# Designing a minibinder against an ABM domain-containing protein

The target is an ABM domain-containing protein from Gammaproteobacteria.

Target sequence: MNQTNTVFEILKWKSKSEVSDEQMISAVNVMVADLTTLQGFLNQTLYKDSNGFWVDVYYWETEQNAHDSNGAMADKASFKDLMGLTRA

Starting minibinder: SMYIVDLTFESEETALAIFEALQSARAITREGVEIYLIPEGGKVRIYMKSKESEEGLSEEEERKLALAVVREIIRILAGSGLVFRVYLELRRQ

Folding the sequences together gives this model.
Amino acid sequence: MNQTNTVFEILKWKSKSEVSDEQMISAVNVMVADLTTLQGFLNQTLYKDSNGFWVDVYYWETEQNAHDSNGAMADKASFKDLMGLTRA
Amino acid sequence: SMYIVDLTFESEETALAIFEALQSARAITREGVEIYLIPEGGKVRIYMKSKESEEGLSEEEERKLALAVVREIIRILAGSGLVFRVYLELRRQ
């Protein structure tokens, strides 16, 4: 009998200085729309903490699903656009 | 132990920094649950064990307590001031 697991992927970043909150939220939402098509994606929550970091929490059925998403998203415009708004 | 949380980081240095942050934060302590943290390479393992004084908690009630601890861990990760990627897996022991 397989154990039921709950898997979260948590990423934390800062935006480039000229990027507005609205730009960041919009870019993340576009990327999440692409993520919903991937195997094992369950949910996502985005927020900005009091220190100005963006925190994105993804729920996946398995850790492998989360890992596979890196390859699946690497060439997507939504992912590349989002990365263009973030520092380091 | 009723539940285990495994935090898997991309580097041992980040894992150790987060382990120390979790160790010093009292916010992950919960009434009715004993918490033990073990760092190991790029991972931090968190054991959650119910205290013997809990009155016949159902499996569902134990899961709700474990999820409350997970929410506190996520809050600490979010407030850490570090840039990272981490995988958090919650499982029953």

Every structure here is computed rather than measured, as is every verdict on whether a substitution strengthens, weakens or preserves binding.

## The binder's loops and second helix

Our model estimates that T to S at position 29 leaves binding about where it was. This binder loop residue loses only a methyl group, and neither version settles into a reliable position on the target, so there are no contacts to compare. The starting design remains the incumbent, the best design so far and the base for the next variant.

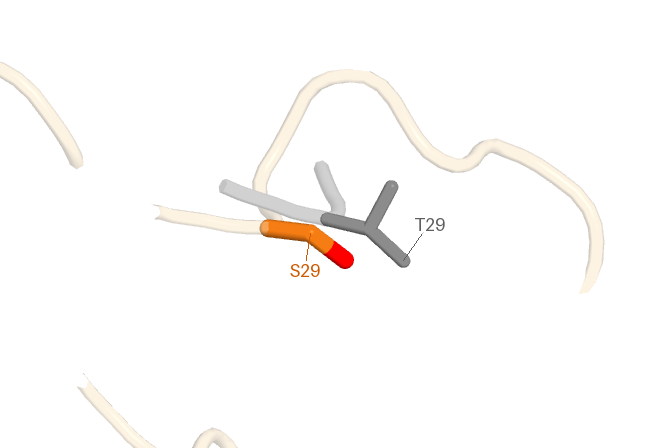
T to S at position 29, with no target residue near enough to draw; close-ups show the old side chain in gray, the new one in orange and target residues in blue. Only one of the repeated predictions is pictured each time, with dashes for its possible hydrogen bonds; a bond that most other predictions lack is treated as absent in the text.

Carrying A to V at position 78, the complex appears more stable than the incumbent. The model now places the binder with confidence. V78, in the second helix, packs against the target's Y47 and V55 and makes a backbone hydrogen bond to its K12. Valine's two extra methyl groups probably fill space on a hydrophobic patch that alanine leaves open. This variant becomes the incumbent.

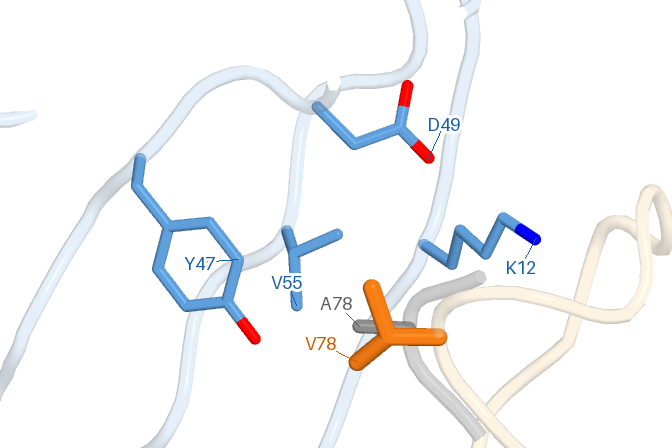
A to V at position 78, with the target's K12, Y47, D49 and V55.

G to Q at position 79 sends predicted binding down against the incumbent. G79, in the same helix, only grazes the target's K12, and with glutamine the binder's placement becomes uncertain. There may be little room for a side chain here, or the backbone may need a shape that glycine adopts more easily. The glycine stays.

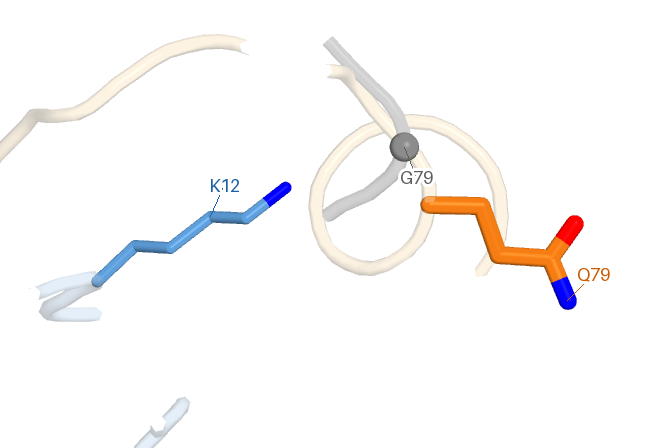
G to Q at position 79, next to the target's K12.

## The fourth strand and its neighbors

The model estimates that F to H at position 84 sharply diminishes binding. F84, in the binder's fourth strand, packs against the target's I10 and K12 and shares a backbone hydrogen bond with K12. With histidine, no dependable complex emerges. Its smaller, more polar ring is probably a poor cover for isoleucine and the greasy stem of lysine, so F84 is kept.

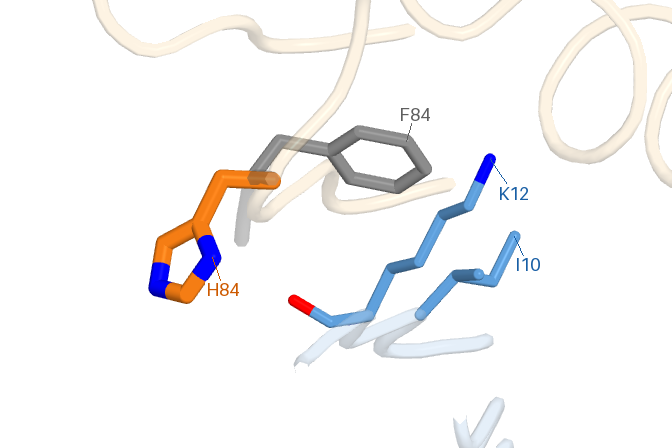
F to H at position 84, with the target's I10 and K12.

With E to G at position 89, the modelled complex looks less stable than the incumbent. Farther along the same strand, E89 hydrogen bonds to the target's N5 and packs against N5 and V7, although it also sits near the like-charged E63. Glycine removes that charge, but the binder loses its well-defined position. Having no side chain to pack and a very flexible backbone likely costs more than the relief is worth. The substitution is dropped.

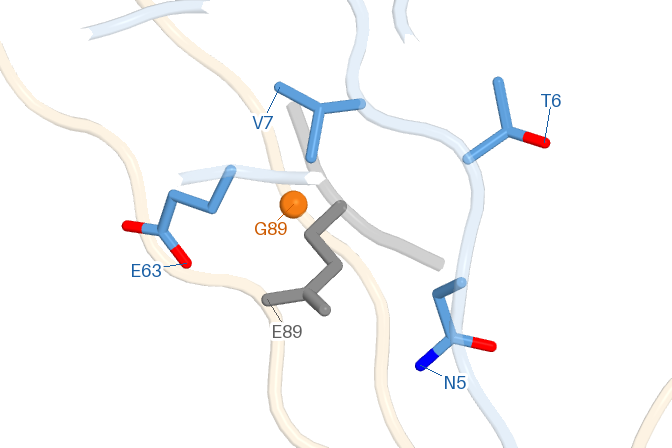
E to G at position 89, with the target's N5, T6, V7 and E63.

V to E at position 83 puts predicted binding far above the incumbent's. In the loop leading into the strand, V83 rests against the target's K12 and F53. Glutamate keeps the F53 contact, trades K12 for W13 and forms a salt bridge with the target's R87. It plausibly suits this spot because its carbon stem can lie against aromatic rings while its charged tip reaches the arginine. Although the binder's V78 loses its packing on the target's Y47, this is the new incumbent, carrying V78 and E83.

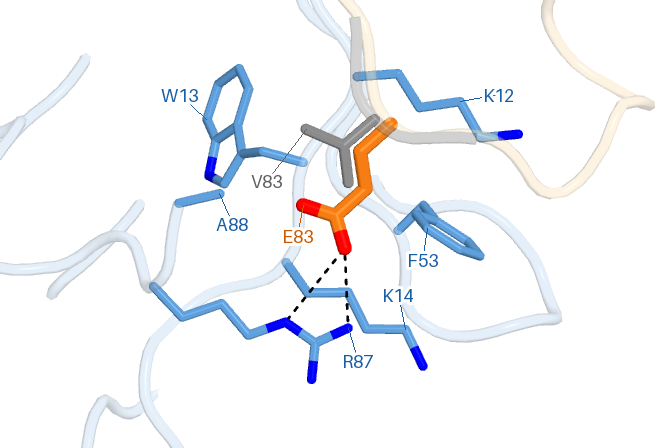
V to E at position 83, with the target's K12, W13, F53 and R87.

By the model's estimate, R to Y at position 63 weakens binding. Both side chains hydrogen bond from the second helix to the target's T6, so the local contact does not explain the decline. Elsewhere, the binder's Y87 loses its hydrogen bond to the target's N70, which suggests that the stiff ring shifts the fit slightly. R63 stays.

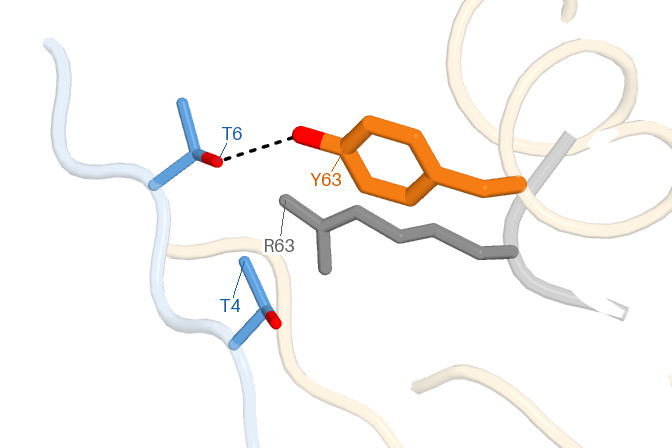
R to Y at position 63, with the target's T4 and T6.

Carrying R to F at position 85, the complex is predicted to be far less stable than the incumbent. From the fourth strand, R85 forms a salt bridge with the target's E9, packs against L11 and hydrogen bonds to N70. Phenylalanine could in principle pack against a leucine, but it can make neither polar interaction. That is the likely reason the model no longer docks the binder convincingly, and the arginine is retained.

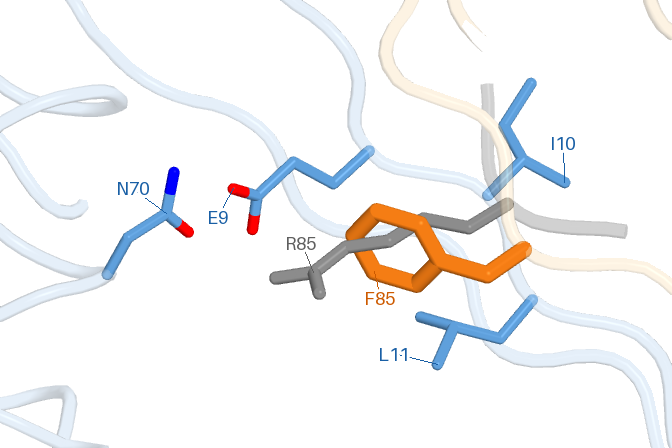
R to F at position 85, with the target's E9, L11 and N70.

E to Y at position 83 brings a steep fall in predicted binding. A tyrosine might seem a natural partner for the target's W13 and F53, yet the binder's placement becomes unreliable. Tyrosine cannot replace glutamate's salt bridge to the target's R87. Since the uncharged valine did allow a defined complex, the ring's bulk is probably part of the problem too. The incumbent keeps E83.

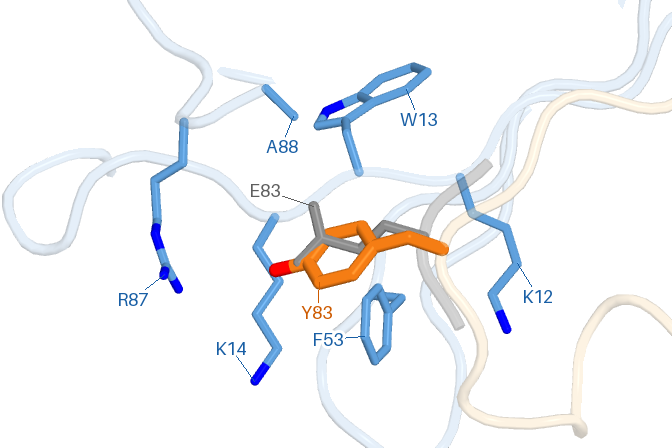
E to Y at position 83, with the target's W13, F53 and R87.

Our model estimates that Y to H at position 87 greatly reduces binding. The binder's Y87 reaches from the fourth strand to pack against the target's E9 and the helix residues E63, A66 and H67, and it hydrogen bonds to N70. Histidine still packs against E9, E63 and A66, and even hydrogen bonds to both glutamates. However, it misses H67 and N70, and the binder's R63 loses its bond to the target's T6. Reach along the target's helix seems to matter more than added hydrogen bonds, and Y87 stays.

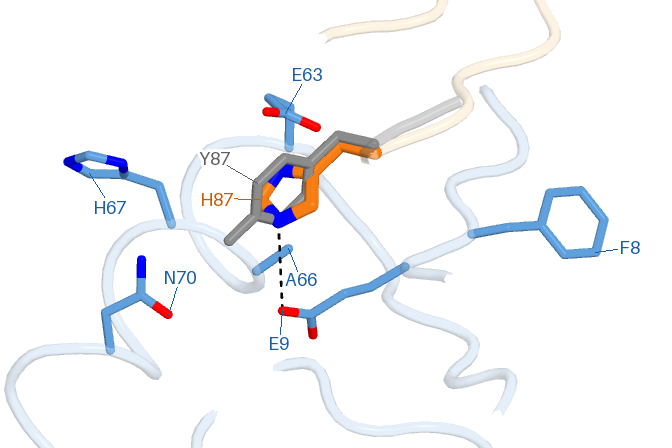
Y to H at position 87, with the target's E9, E63, A66, H67 and N70.

With E to D at position 89, the computed complex appears less stable than the incumbent. Aspartate still packs against the target's V7 and still sits near the negative charge of E63, but it lacks the hydrogen bond to N5. The shorter acid apparently keeps glutamate's drawback while giving up something that offset it. It is not carried forward.

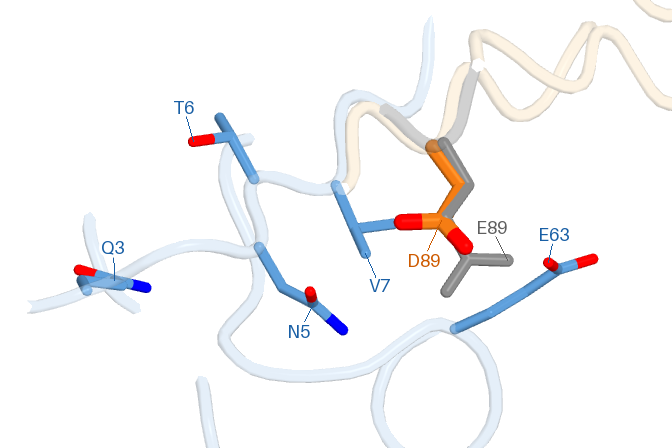
E to D at position 89, with the target's N5, V7 and E63.

Y to F at position 87 lowers predicted binding relative to the incumbent. The ring still packs against the target's E9, A66 and H67, but without the hydroxyl it loses the N70 hydrogen bond, along with the E63 contact. The binder's E89 also lets go of the target's N5. The decline is milder than with histidine, suggesting that both the six-membered ring and its hydroxyl contribute. Tyrosine is kept.

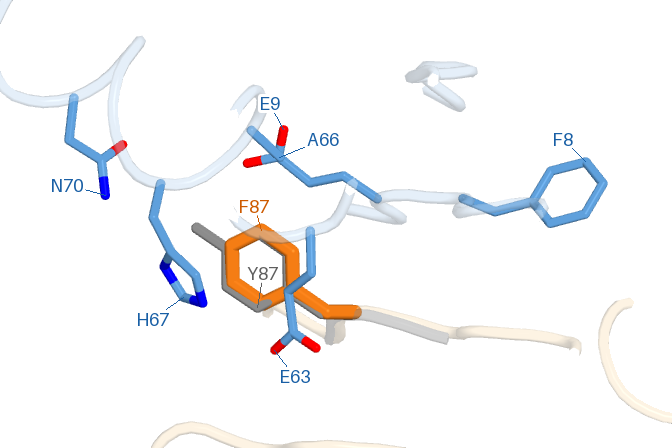
Y to F at position 87, with the target's E9, E63, A66, H67 and N70.

The model estimates that R to E at position 85 cuts binding severely. Reversing the charge removes the salt bridge and would put one acid beside another, the target's E9. As with phenylalanine, no trustworthy arrangement is found. Both results point to a need for a long, positively charged side chain here, and R85 remains.

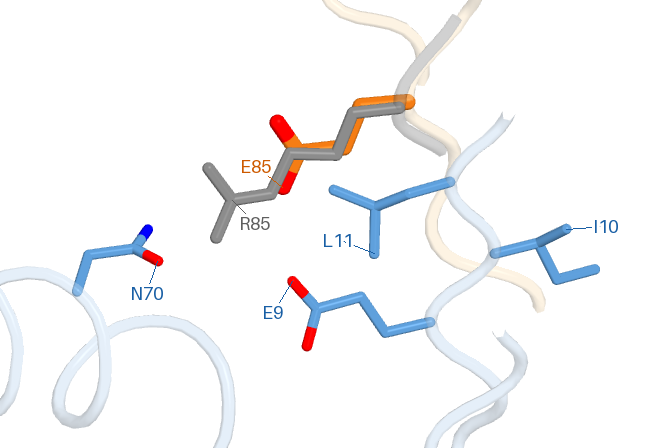
R to E at position 85, with the target's E9, L11 and N70.

## The loop beside the target's K12

Carrying L to Y at position 82, the modelled complex looks less stable than the incumbent. This binder loop residue meets the target only through a backbone hydrogen bond to K12, which tyrosine preserves. The visible loss is distant, where the binder's R63 no longer bonds to the target's T6. The larger side chain may alter how the loop sits on the binder itself. Leucine stays.

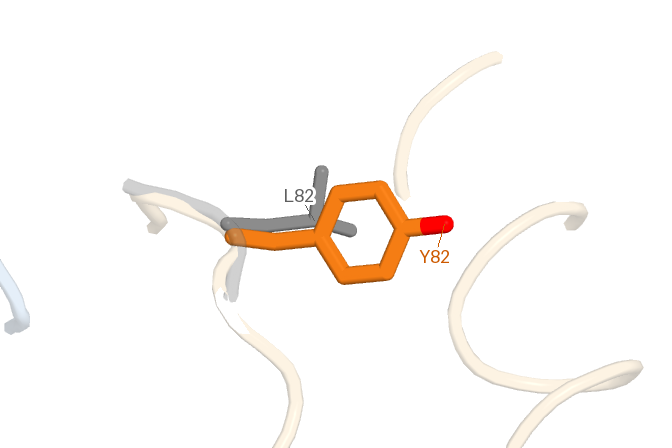
L to Y at position 82, with no target residue close enough to show.

L to F at position 82 also moves predicted binding down. The backbone bond to the target's K12 survives again, and the contacts offer no explanation. Because both aromatics fall short, the ring is a likelier cause than tyrosine's hydroxyl. The incumbent is unchanged.

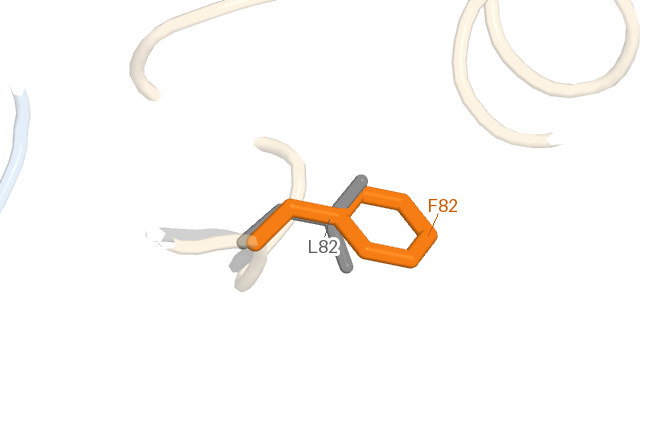
L to F at position 82, drawn without target residues because none is near enough.

## Along the strand and the binder's helices

Our model estimates that E to V at position 89 boosts binding substantially. Valine gives up the hydrogen bond to the target's N5 but keeps the packing on V7, and it now packs against E63, where glutamate brought a like charge. The binder's V78 also regains its contact with the target's Y47. Valine probably succeeds because it removes the repulsion, as glycine does, while supplying a branched side chain that packs well and favors a strand. This variant becomes the incumbent, with V78, E83 and V89.

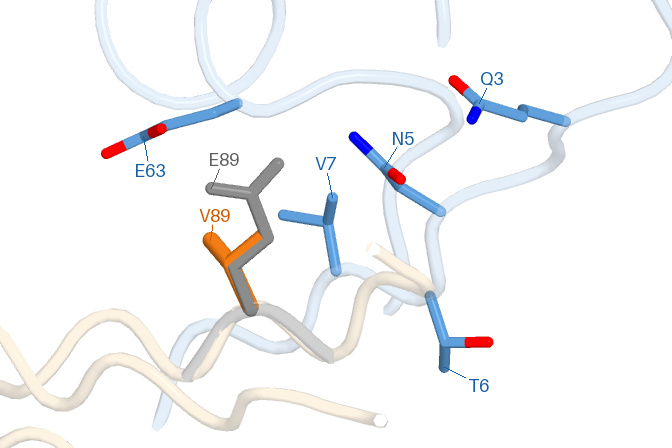
E to V at position 89, with the target's N5, T6, V7 and E63.

With V to I at position 69, the predicted complex appears about as stable as the incumbent. Neither residue makes a lasting contact with the target from this spot in the second helix, and the binder seems to tolerate the extra carbon. With nothing gained, V69 stays.

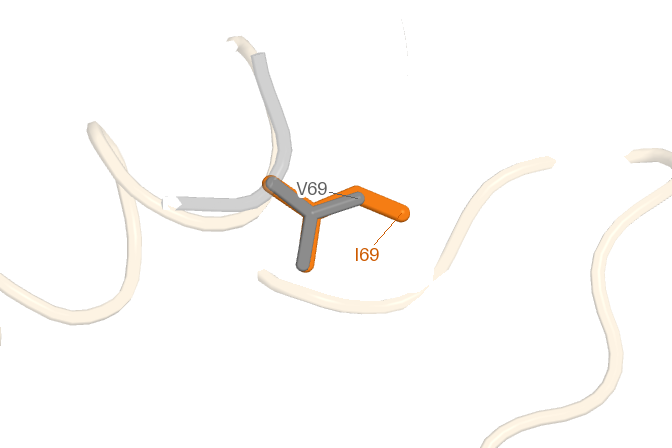
V to I at position 69, with no target residue near enough to appear.

E to S at position 13 leaves predicted binding essentially flat. This position in the binder's first helix has no persistent contact with the target before or after, which likely explains why losing a charge matters so little. The incumbent stands.

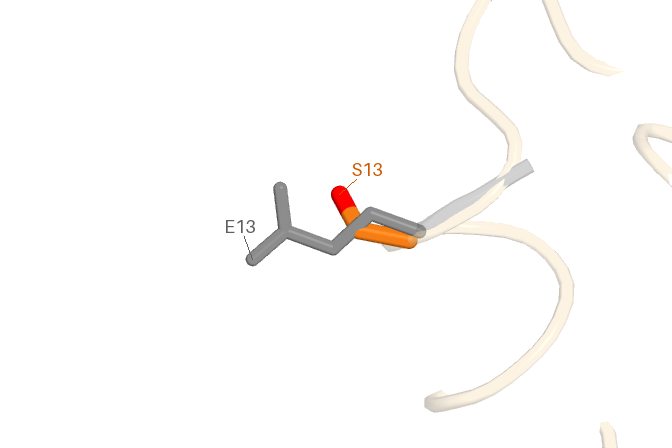
E to S at position 13, with no target residue within drawing range.

The model estimates that F to I at position 84 weakens binding markedly. Isoleucine keeps both the backbone hydrogen bond and the packing with the target's K12, but it loses I10. The binder's L88 picks up a contact with I10, evidently without making up the difference. Taken with the histidine variant, this suggests that neither a ring nor hydrophobicity is enough alone, and that the site favors phenylalanine's combination of the two. F84 is retained.

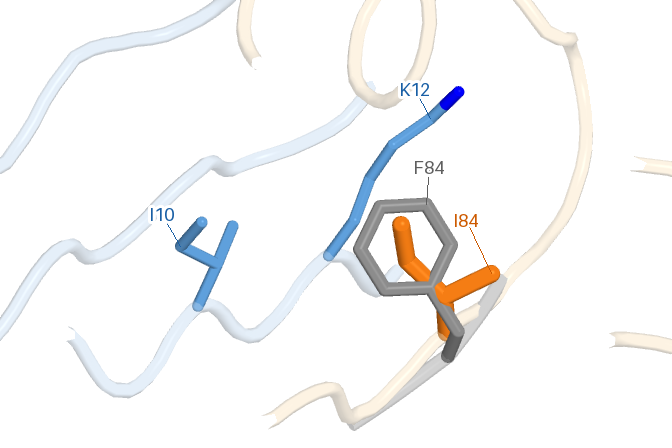
F to I at position 84, with the target's I10 and K12.

## What this target wants from a binder

The best design overall carries three substitutions: A to V at position 78, V to E at position 83 and E to V at position 89. It is predicted to bind far better than the starting design, with a confidently modelled interface.

Final sequence: SMYIVDLTFESEETALAIFEALQSARAITREGVEIYLIPEGGKVRIYMKSKESEEGLSEEEERKLALAVVREIIRILVGSGLEFRVYLVLRRQ

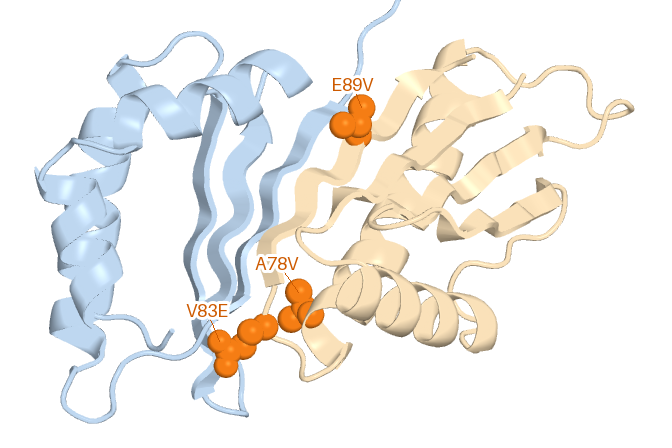
The whole final complex, with the target in pale blue, the binder in pale orange and the side chains that differ from the start as orange spheres.

The predictions favor a binder that pairs a strand with the target's first strand. The binder's F84, V86, L88 and L90 make backbone hydrogen bonds to the target's K12, I10, F8 and T6, respectively, and pack against the same residues. The second helix adds hydrophobic cover, with V70 on the target's F8, I74 on I10, and V78 on Y47 and V55, while R63 hydrogen bonds to T6.

Among the side chains tested, the model prefers phenylalanine at binder position 84 to span the target's I10 and K12. It favors an acid at 83 for the target's R87, arginine at 85 for E9 and N70, and tyrosine at 87 to lie along the target's helix and reach N70. Positions 78 and 89 do best with valine, a compact, branched, uncharged side chain.

The predictions argue against acids facing the target's E9 or E63, glycine at binder position 89, and smaller residues at 84 or 87. They also disfavor glutamine in place of G79 and the aromatic rings tried at 63, 82, 83 and 85.